The target is a Sel1 repeat family protein from an Acidobacteriota bacterium, and the sequence used here may be just one domain of it.

Target sequence: MPRRAAGFKRPLTKGNAKAQDALGYMYYNGEGVPLDYTEAAHWYRQGAEQGDTLAEQGLAYMYVKGQGVEQDDTQAVAWYQKAAEQGDPVAQTSLGYMYAYGSHSR

The site is a largely helical surface rich in tyrosines, including Y25, Y61, Y97 and Y101, with nonpolar residues such as L54 and V90 and a few charges such as D21. A 63-residue minibinder meets it mainly through its second helix, with help from its first.

Starting binder: MKREEKIKFAKELIEAAKKLKESEPDLSRVLTYAFMAIDVAEPFFGDKKWAEELKKRVKKELK

The two are predicted to dock like this:
Amino acid sequence: MPRRAAGFKRPLTKGNAKAQDALGYMYYNGEGVPLDYTEAAHWYRQGAEQGDTLAEQGLAYMYVKGQGVEQDDTQAVAWYQKAAEQGDPVAQTSLGYMYAYGSHSR
Amino acid sequence: MKREEKIKFAKELIEAAKKLKESEPDLSRVLTYAFMAIDVAEPFFGDKKWAEELKKRVKKELK
Repeated sequence: MPRRAAGFKRPLTKGNAKAQDALGYMYYNGEGVPLDYTEAAHWYRQGAEQGDTLAEQGLAYMYVKGQGVEQDDTQAVAWYQKAAEQGDPVAQTSLGYMYAYGSHSR
Repeated sequence: MKREEKIKFAKELIEAAKKLKESEPDLSRVLTYAFMAIDVAEPFFGDKKWAEELKKRVKKELK
């Protein structure tokens, strides 16, 4: 790939999982942009599909809450599991309580 | 019983967040994921006040 001083911004956002996670975070919290859960879920999904563990966790949590996506614990567990399998310690913690809460929700 | 589990969870979460901070230098992002984990665990413990206090503690611990 030819080297450019500022060339990595385009189309790097589309192909850069870390940048995609950062966009998800920004829309989720309204940081630098108006809060928009639909946009947050979109960007988290892009990063998650490339295996970024932070984006996987962000997307998983949005499924837990039904923010920007229809609420779905099965999807949430699946995405938390992917992040946890990659060794993310926060995702491992979240996944444990997803299972525990499901067994106690009665 | 749940008191001991709350202490264990808090310790494990703070350790996990500190470890994440080693690879993610943006504190606001680390805090976002730590807070998400607390919110996931809160229904299991049934203690919203404790969860909010833990968020404050995590913020303090990671500074």

All structures and binding effects described here are computed by a predictive model, not measured at the bench. Each design is built on and compared with the baseline, the best design so far.

## Positions 36 and 41

What happens when the binder takes M36->I + A41->P? Computed binding drops sharply. In the baseline, M36 rests against the target's Y28, G58 and Y61, and A41 against its Y97, but the variant has no reliably predicted placement. Proline tends to break helices, which makes it a suspect, though this design cannot separate the two mutations.

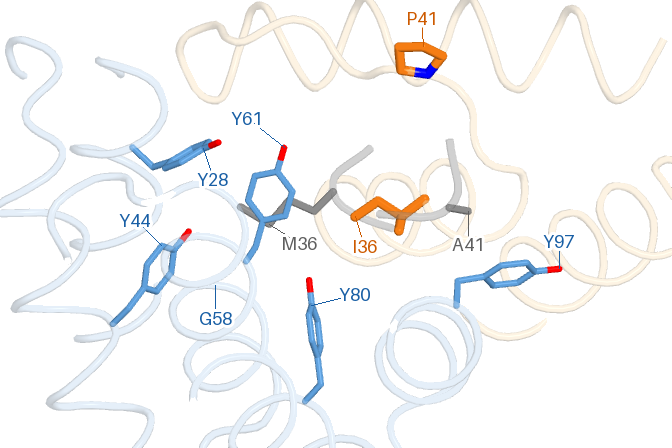
M36->I + A41->P laid onto the baseline pose near the target's Y28, Y61 and Y97, with old side chains gray, new ones orange and target residues blue. Here and below, any dashes link polar atoms that lie close in one sampled model; the discussion ignores those that don't recur across predictions.

## Alanine at 36

How does the binder fare with M36->A alone? Computed binding goes down. Alanine still touches the target's Y61 but no longer reaches Y28 or G58. Glycine has no side chain, so G58 probably leaves a hollow that a long methionine fills and a methyl group cannot.

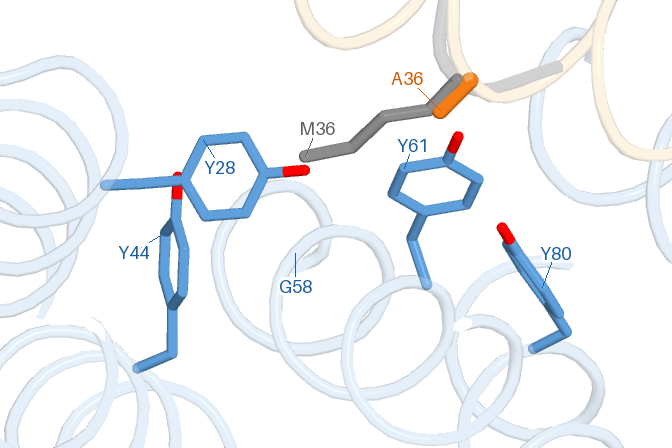
M36->A beside the target's Y28, G58 and Y61.

## Lysine at 29

Does R29->K in the binder make a difference? Computed binding stays about level. Lysine keeps the salt bridge to the target's D21 and the packing on Y25, losing only the contact with A22. Nearby, the binder's Y33 gains a hydrogen bond to the target's Y44. Either long, positive side chain seems to serve, and the baseline keeps arginine.

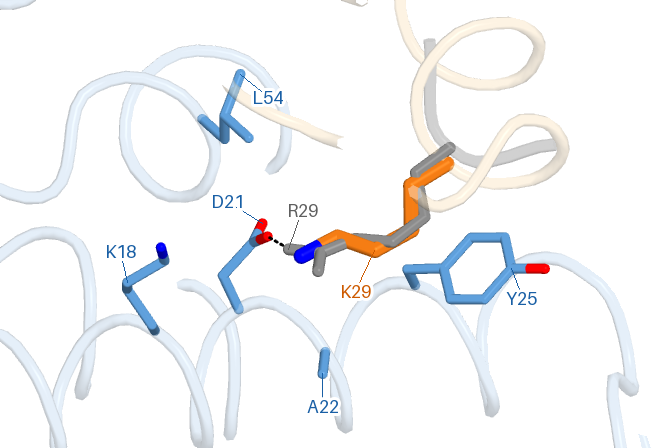
R29->K with the target's D21, A22 and Y25.

## Tyrosine at 36

What does M36->Y do for the binder? It lowers computed binding. The ring packs against the target's Y28 and Y61 but, like alanine, misses G58. Since both a smaller and a bulkier residue lose ground, shape probably matters here: a slim, flexible methionine can settle where a rigid ring cannot.

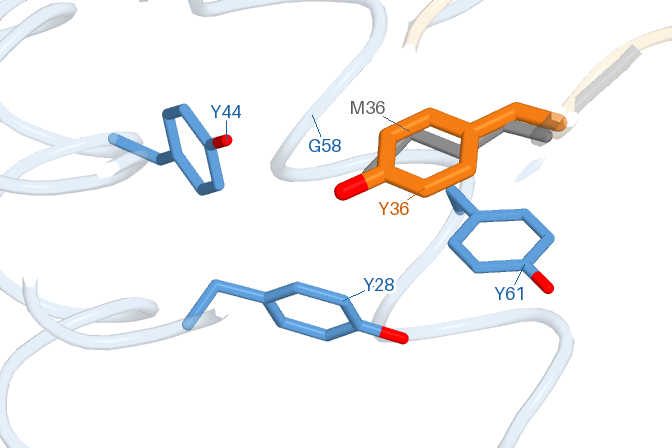
M36->Y among the target's Y28, G58 and Y61.

## Isoleucine at 20

And L20->I, on the binder's first helix? Computed binding is essentially unchanged. Isoleucine touches the target's L54 and V90 just as leucine does. This nonpolar patch appears indifferent to where the side chain branches, and leucine stays.

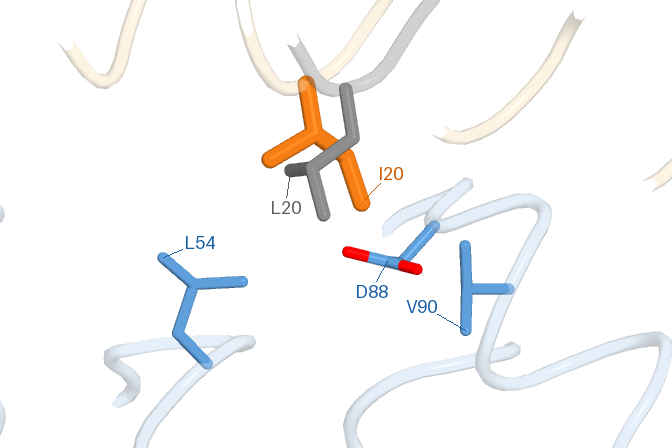
L20->I next to the target's L54 and V90.

## Positions 43 and 44

What comes of the binder mutations P43->E + F44->L? Computed binding holds roughly steady, though the contacts shift. Glutamate gives up proline's packing on the target's Y101 and forms salt bridges with K65 and R106. Leucine keeps phenylalanine's contact with the target's Y97, but trades A100 and H104 for Y101.

Elsewhere, the binder's M36 picks up the target's Y44, while V40 loses the target's S94 and A41 loses its Y97. Gains and losses may cancel, and neither mutation is kept.

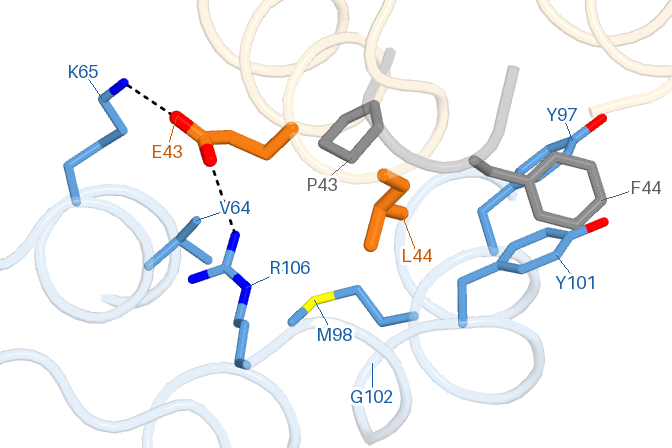
P43->E + F44->L with the target's K65, Y97, Y101 and R106.

## Asparagine at 41

How does the model respond to A41->N in the binder? Computed binding falls steeply. Alanine sits against the target's Y97, whereas with asparagine the model finds no convincing way to dock the binder. Asparagine is larger, polar and less comfortable in a helix, so it may disturb the fit or the binder's own fold. A change at 41 is evidently enough by itself to upset the prediction.

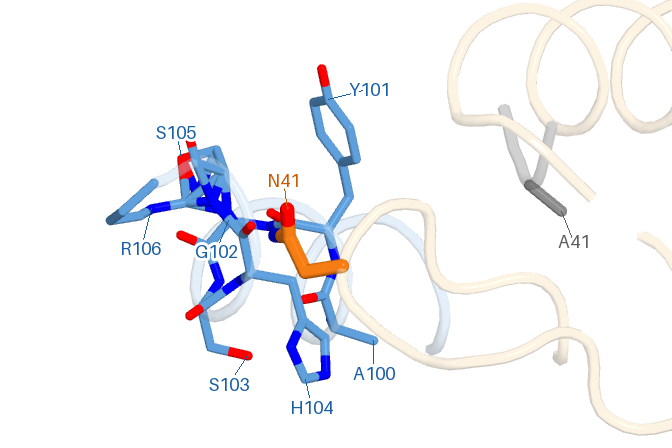
A41->N laid onto the baseline pose, with the target's A100, Y101 and H104.

## Isoleucine at 40

What is the effect of V40->I in the binder? Computed binding goes up. Valine lies among the target's Y61, Y80, S94 and M98. Isoleucine keeps Y61, Y80 and M98, lets go of S94, and reaches V64 and Y97. Its extra carbon probably fills this largely aromatic pocket more completely. This design becomes the baseline.

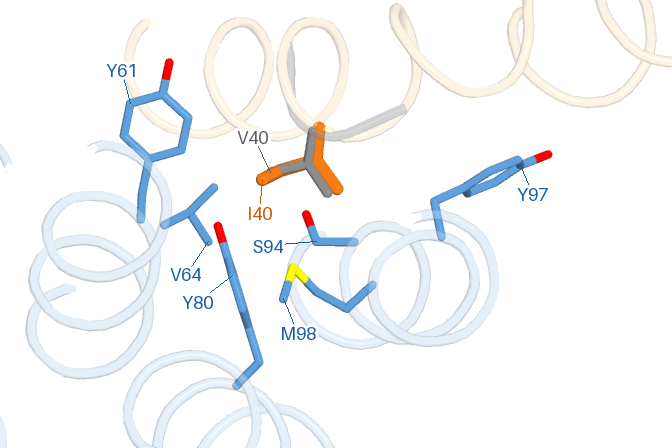
V40->I surrounded by the target's Y61, V64, Y80, Y97 and M98.

## Positions 41 and 44

Where does A41->K + F44->M take the binder? Computed binding goes down by a large margin. Lysine still touches the target's Y97, but methionine exchanges phenylalanine's contacts with Y97, A100 and H104 for Y101. The binder's F45 also comes away from the target's Y97, and I40 from its V64.

The blame cannot be divided, but every design that replaces the binder's A41 fares much worse, which suggests that a small, helix-friendly residue belongs there.

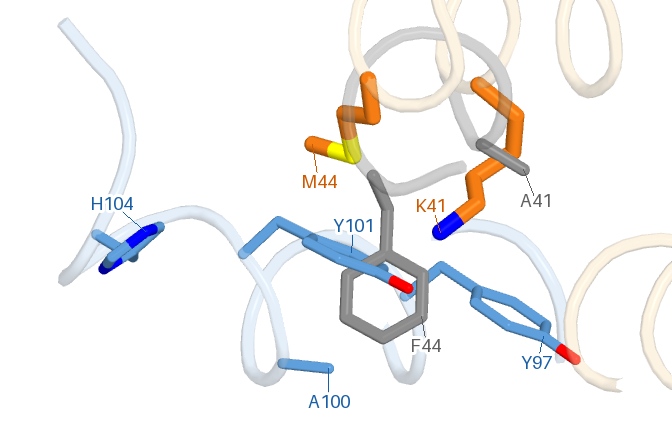
A41->K + F44->M near the target's Y97, A100, Y101 and H104.

## Glutamate at 19

Does reversing a binder charge with K19->E matter? Computed binding hardly moves. Both residues lie against the target's P89, presumably through the carbon part of the side chain, so the charge at the tip seems unimportant. The binder's F44 loses touch with the target's H104 at no apparent cost. Lysine remains.

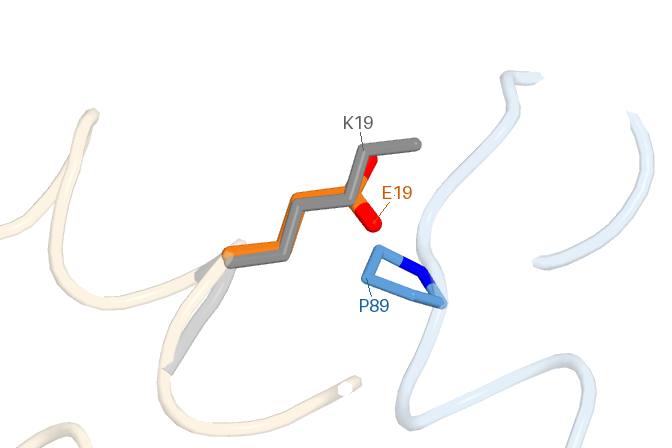
K19->E beside the target's P89.

## Leucine at 37

How about A37->L in the binder's second helix? Down goes computed binding. Alanine only grazes the target's V90 and S94, while leucine packs against both and adds T93. The contacts alone do not explain the loss. Perhaps leucine crowds a space where the two proteins already sit close.

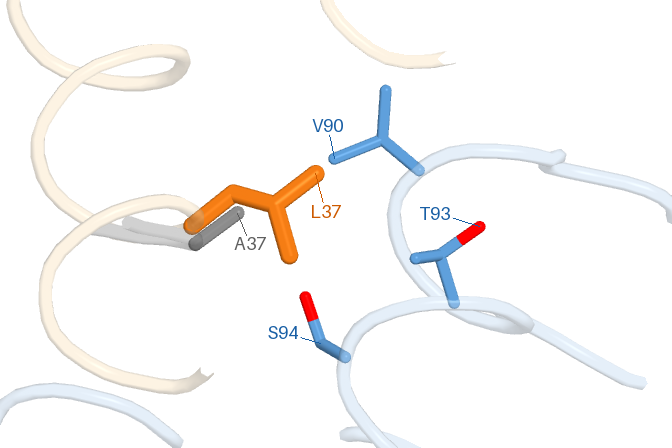
A37->L facing the target's V90, T93 and S94.

## Positions 28 and 33

What follows from S28->K + Y33->L in the binder? Computed binding rises. Lysine keeps serine's contact with the target's Y25 and extends to E31, forming a salt bridge. Leucine gives up tyrosine's hydrogen bonds to the target's D21 and Y44, stays on L54 and adds Q57. The binder's L20 meanwhile slips off the target's L54.

The new charge pair, a better nonpolar fit or both could be responsible, since neither mutation is tested alone. Both pass into the baseline.

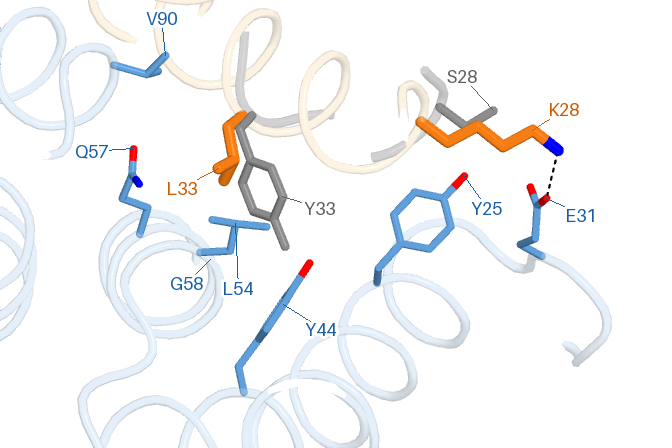
S28->K + Y33->L with the target's Y25, E31, L54 and Q57.

## Positions 12 and 40

What if the binder carries E12->L + I40->T? The pair brings computed binding down. Position 12 only brushes the target's T93, as either glutamate or leucine. Threonine at 40 keeps the target's M98 but loses isoleucine's contacts with Y61, Y80 and Y97. A smaller, polar residue in that pocket is the likelier cause, consistent with the gain from valine to isoleucine, although a role for position 12 is not excluded.

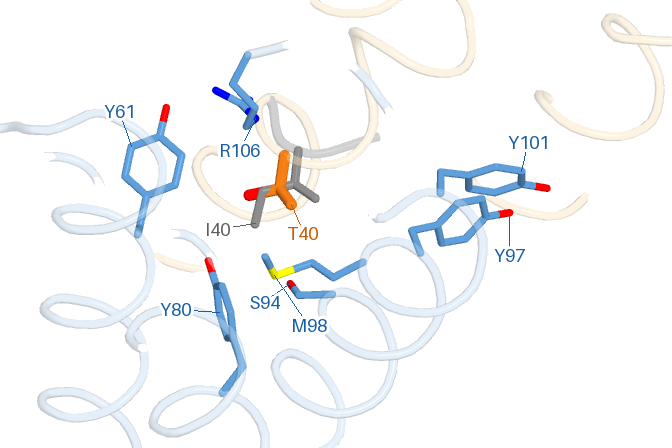
I40->T among the target's Y61, Y80, Y97 and M98.

## Leucine at 24

What does E24->L, in the loop between the binder's first and second helices, bring about? Computed binding declines. Both side chains touch the target's L54, so the local contact offers no explanation. Farther away, the binder's R29 loses the target's A22, and M36 loses the target's Y28. The loop residue may influence how the second helix sits.

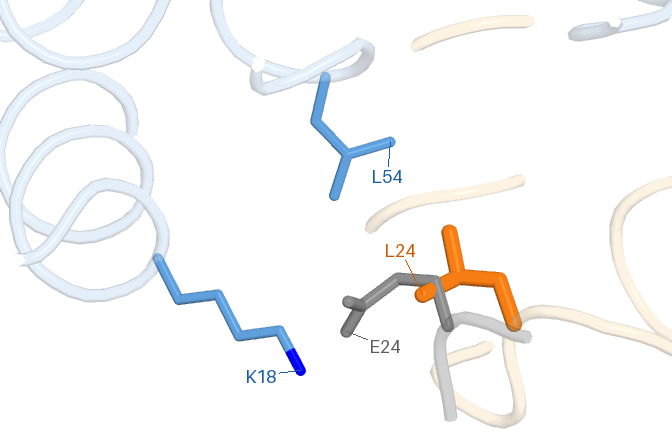
E24->L near the target's K18 and L54.

## Isoleucine at 44

How does F44->I play out for the binder? Computed binding climbs. In the current baseline's model, phenylalanine packs only against the target's Y97, whereas isoleucine also reaches A100, Y101 and H104. The binder's A41 loses its contact with the target's Y97, yet the design still comes out ahead and becomes the baseline.

Isoleucine's compact, branched shape may suit this corner. Leucine and methionine bring no gain here, but they appear only alongside other mutations, so the comparison is loose.

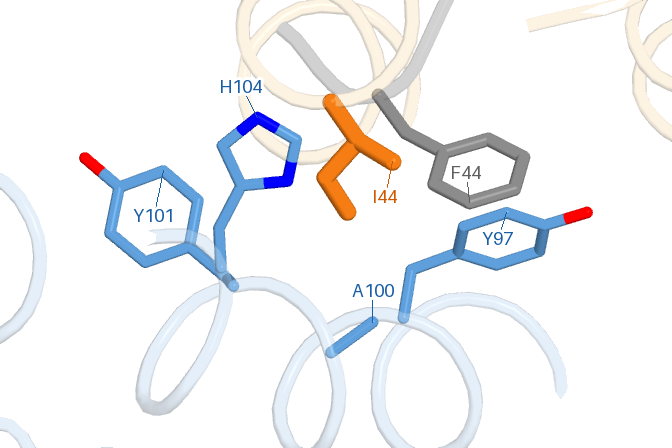
F44->I against the target's Y97, A100, Y101 and H104.

## Positions 24 and 44

What is the result of E24->Q + I44->G in the binder? Computed binding goes down. Glutamine touches the target's L54 as glutamate does, but glycine retains only a glancing contact with Y97, losing A100, Y101 and H104. The binder's I40 also loses the target's M98, and P43 its Y101. The binder's A41 regains the target's Y97, with a backbone hydrogen bond as well, but this does not compensate.

Removing the side chain at 44 is the likelier culprit. Still, leucine at 24 is unfavorable by itself, so glutamine may contribute.

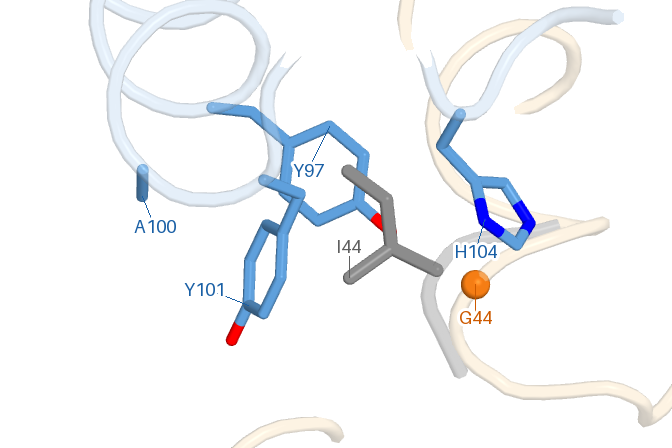
I44->G by the target's Y97, A100, Y101 and H104.

## What this target wants

The best design combines the binder mutations S28->K + Y33->L + V40->I + F44->I. Its computed binding is far above that of the start, and its interface is predicted with confidence.

Best binder: MKREEKIKFAKELIEAAKKLKESEPDLKRVLTLAFMAIDIAEPIFGDKKWAEELKKRVKKELK

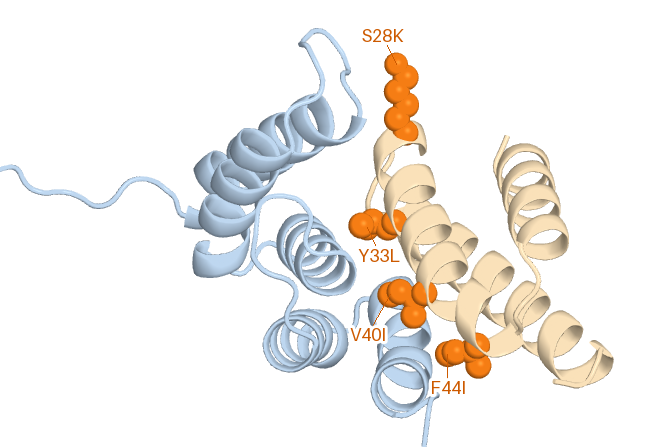
The whole final complex, with the target pale blue, the binder pale orange and side chains that differ from the start as orange spheres.

The predictions favor a second helix that sets well-fitted nonpolar side chains against the target's tyrosines. In the binder, that means methionine at 36 for the target's Y28, G58 and Y61, isoleucine at 40 for the pocket around Y61, Y80, Y97 and M98, and isoleucine at 44 for the corner from Y97 to H104.

Toward the start of that helix, they favor positive charge: arginine or lysine at 29 for the target's D21, and lysine at 28 for its E31, a mutation supported only together with leucine at 33. On the binder's first helix, F9, A16 and L20 cover the target's stretch from P89 to Y97. Position 20 accepts leucine or isoleucine, and 19 accepts either charge.

The predictions argue most strongly against replacing the binder's A41. They also disfavor alanine or tyrosine at 36, leucine at 37 or 24 and, less certainly, threonine at 40 or glycine at 44. On this surface, the fit of a side chain appears to count for more than its bulk or greasiness.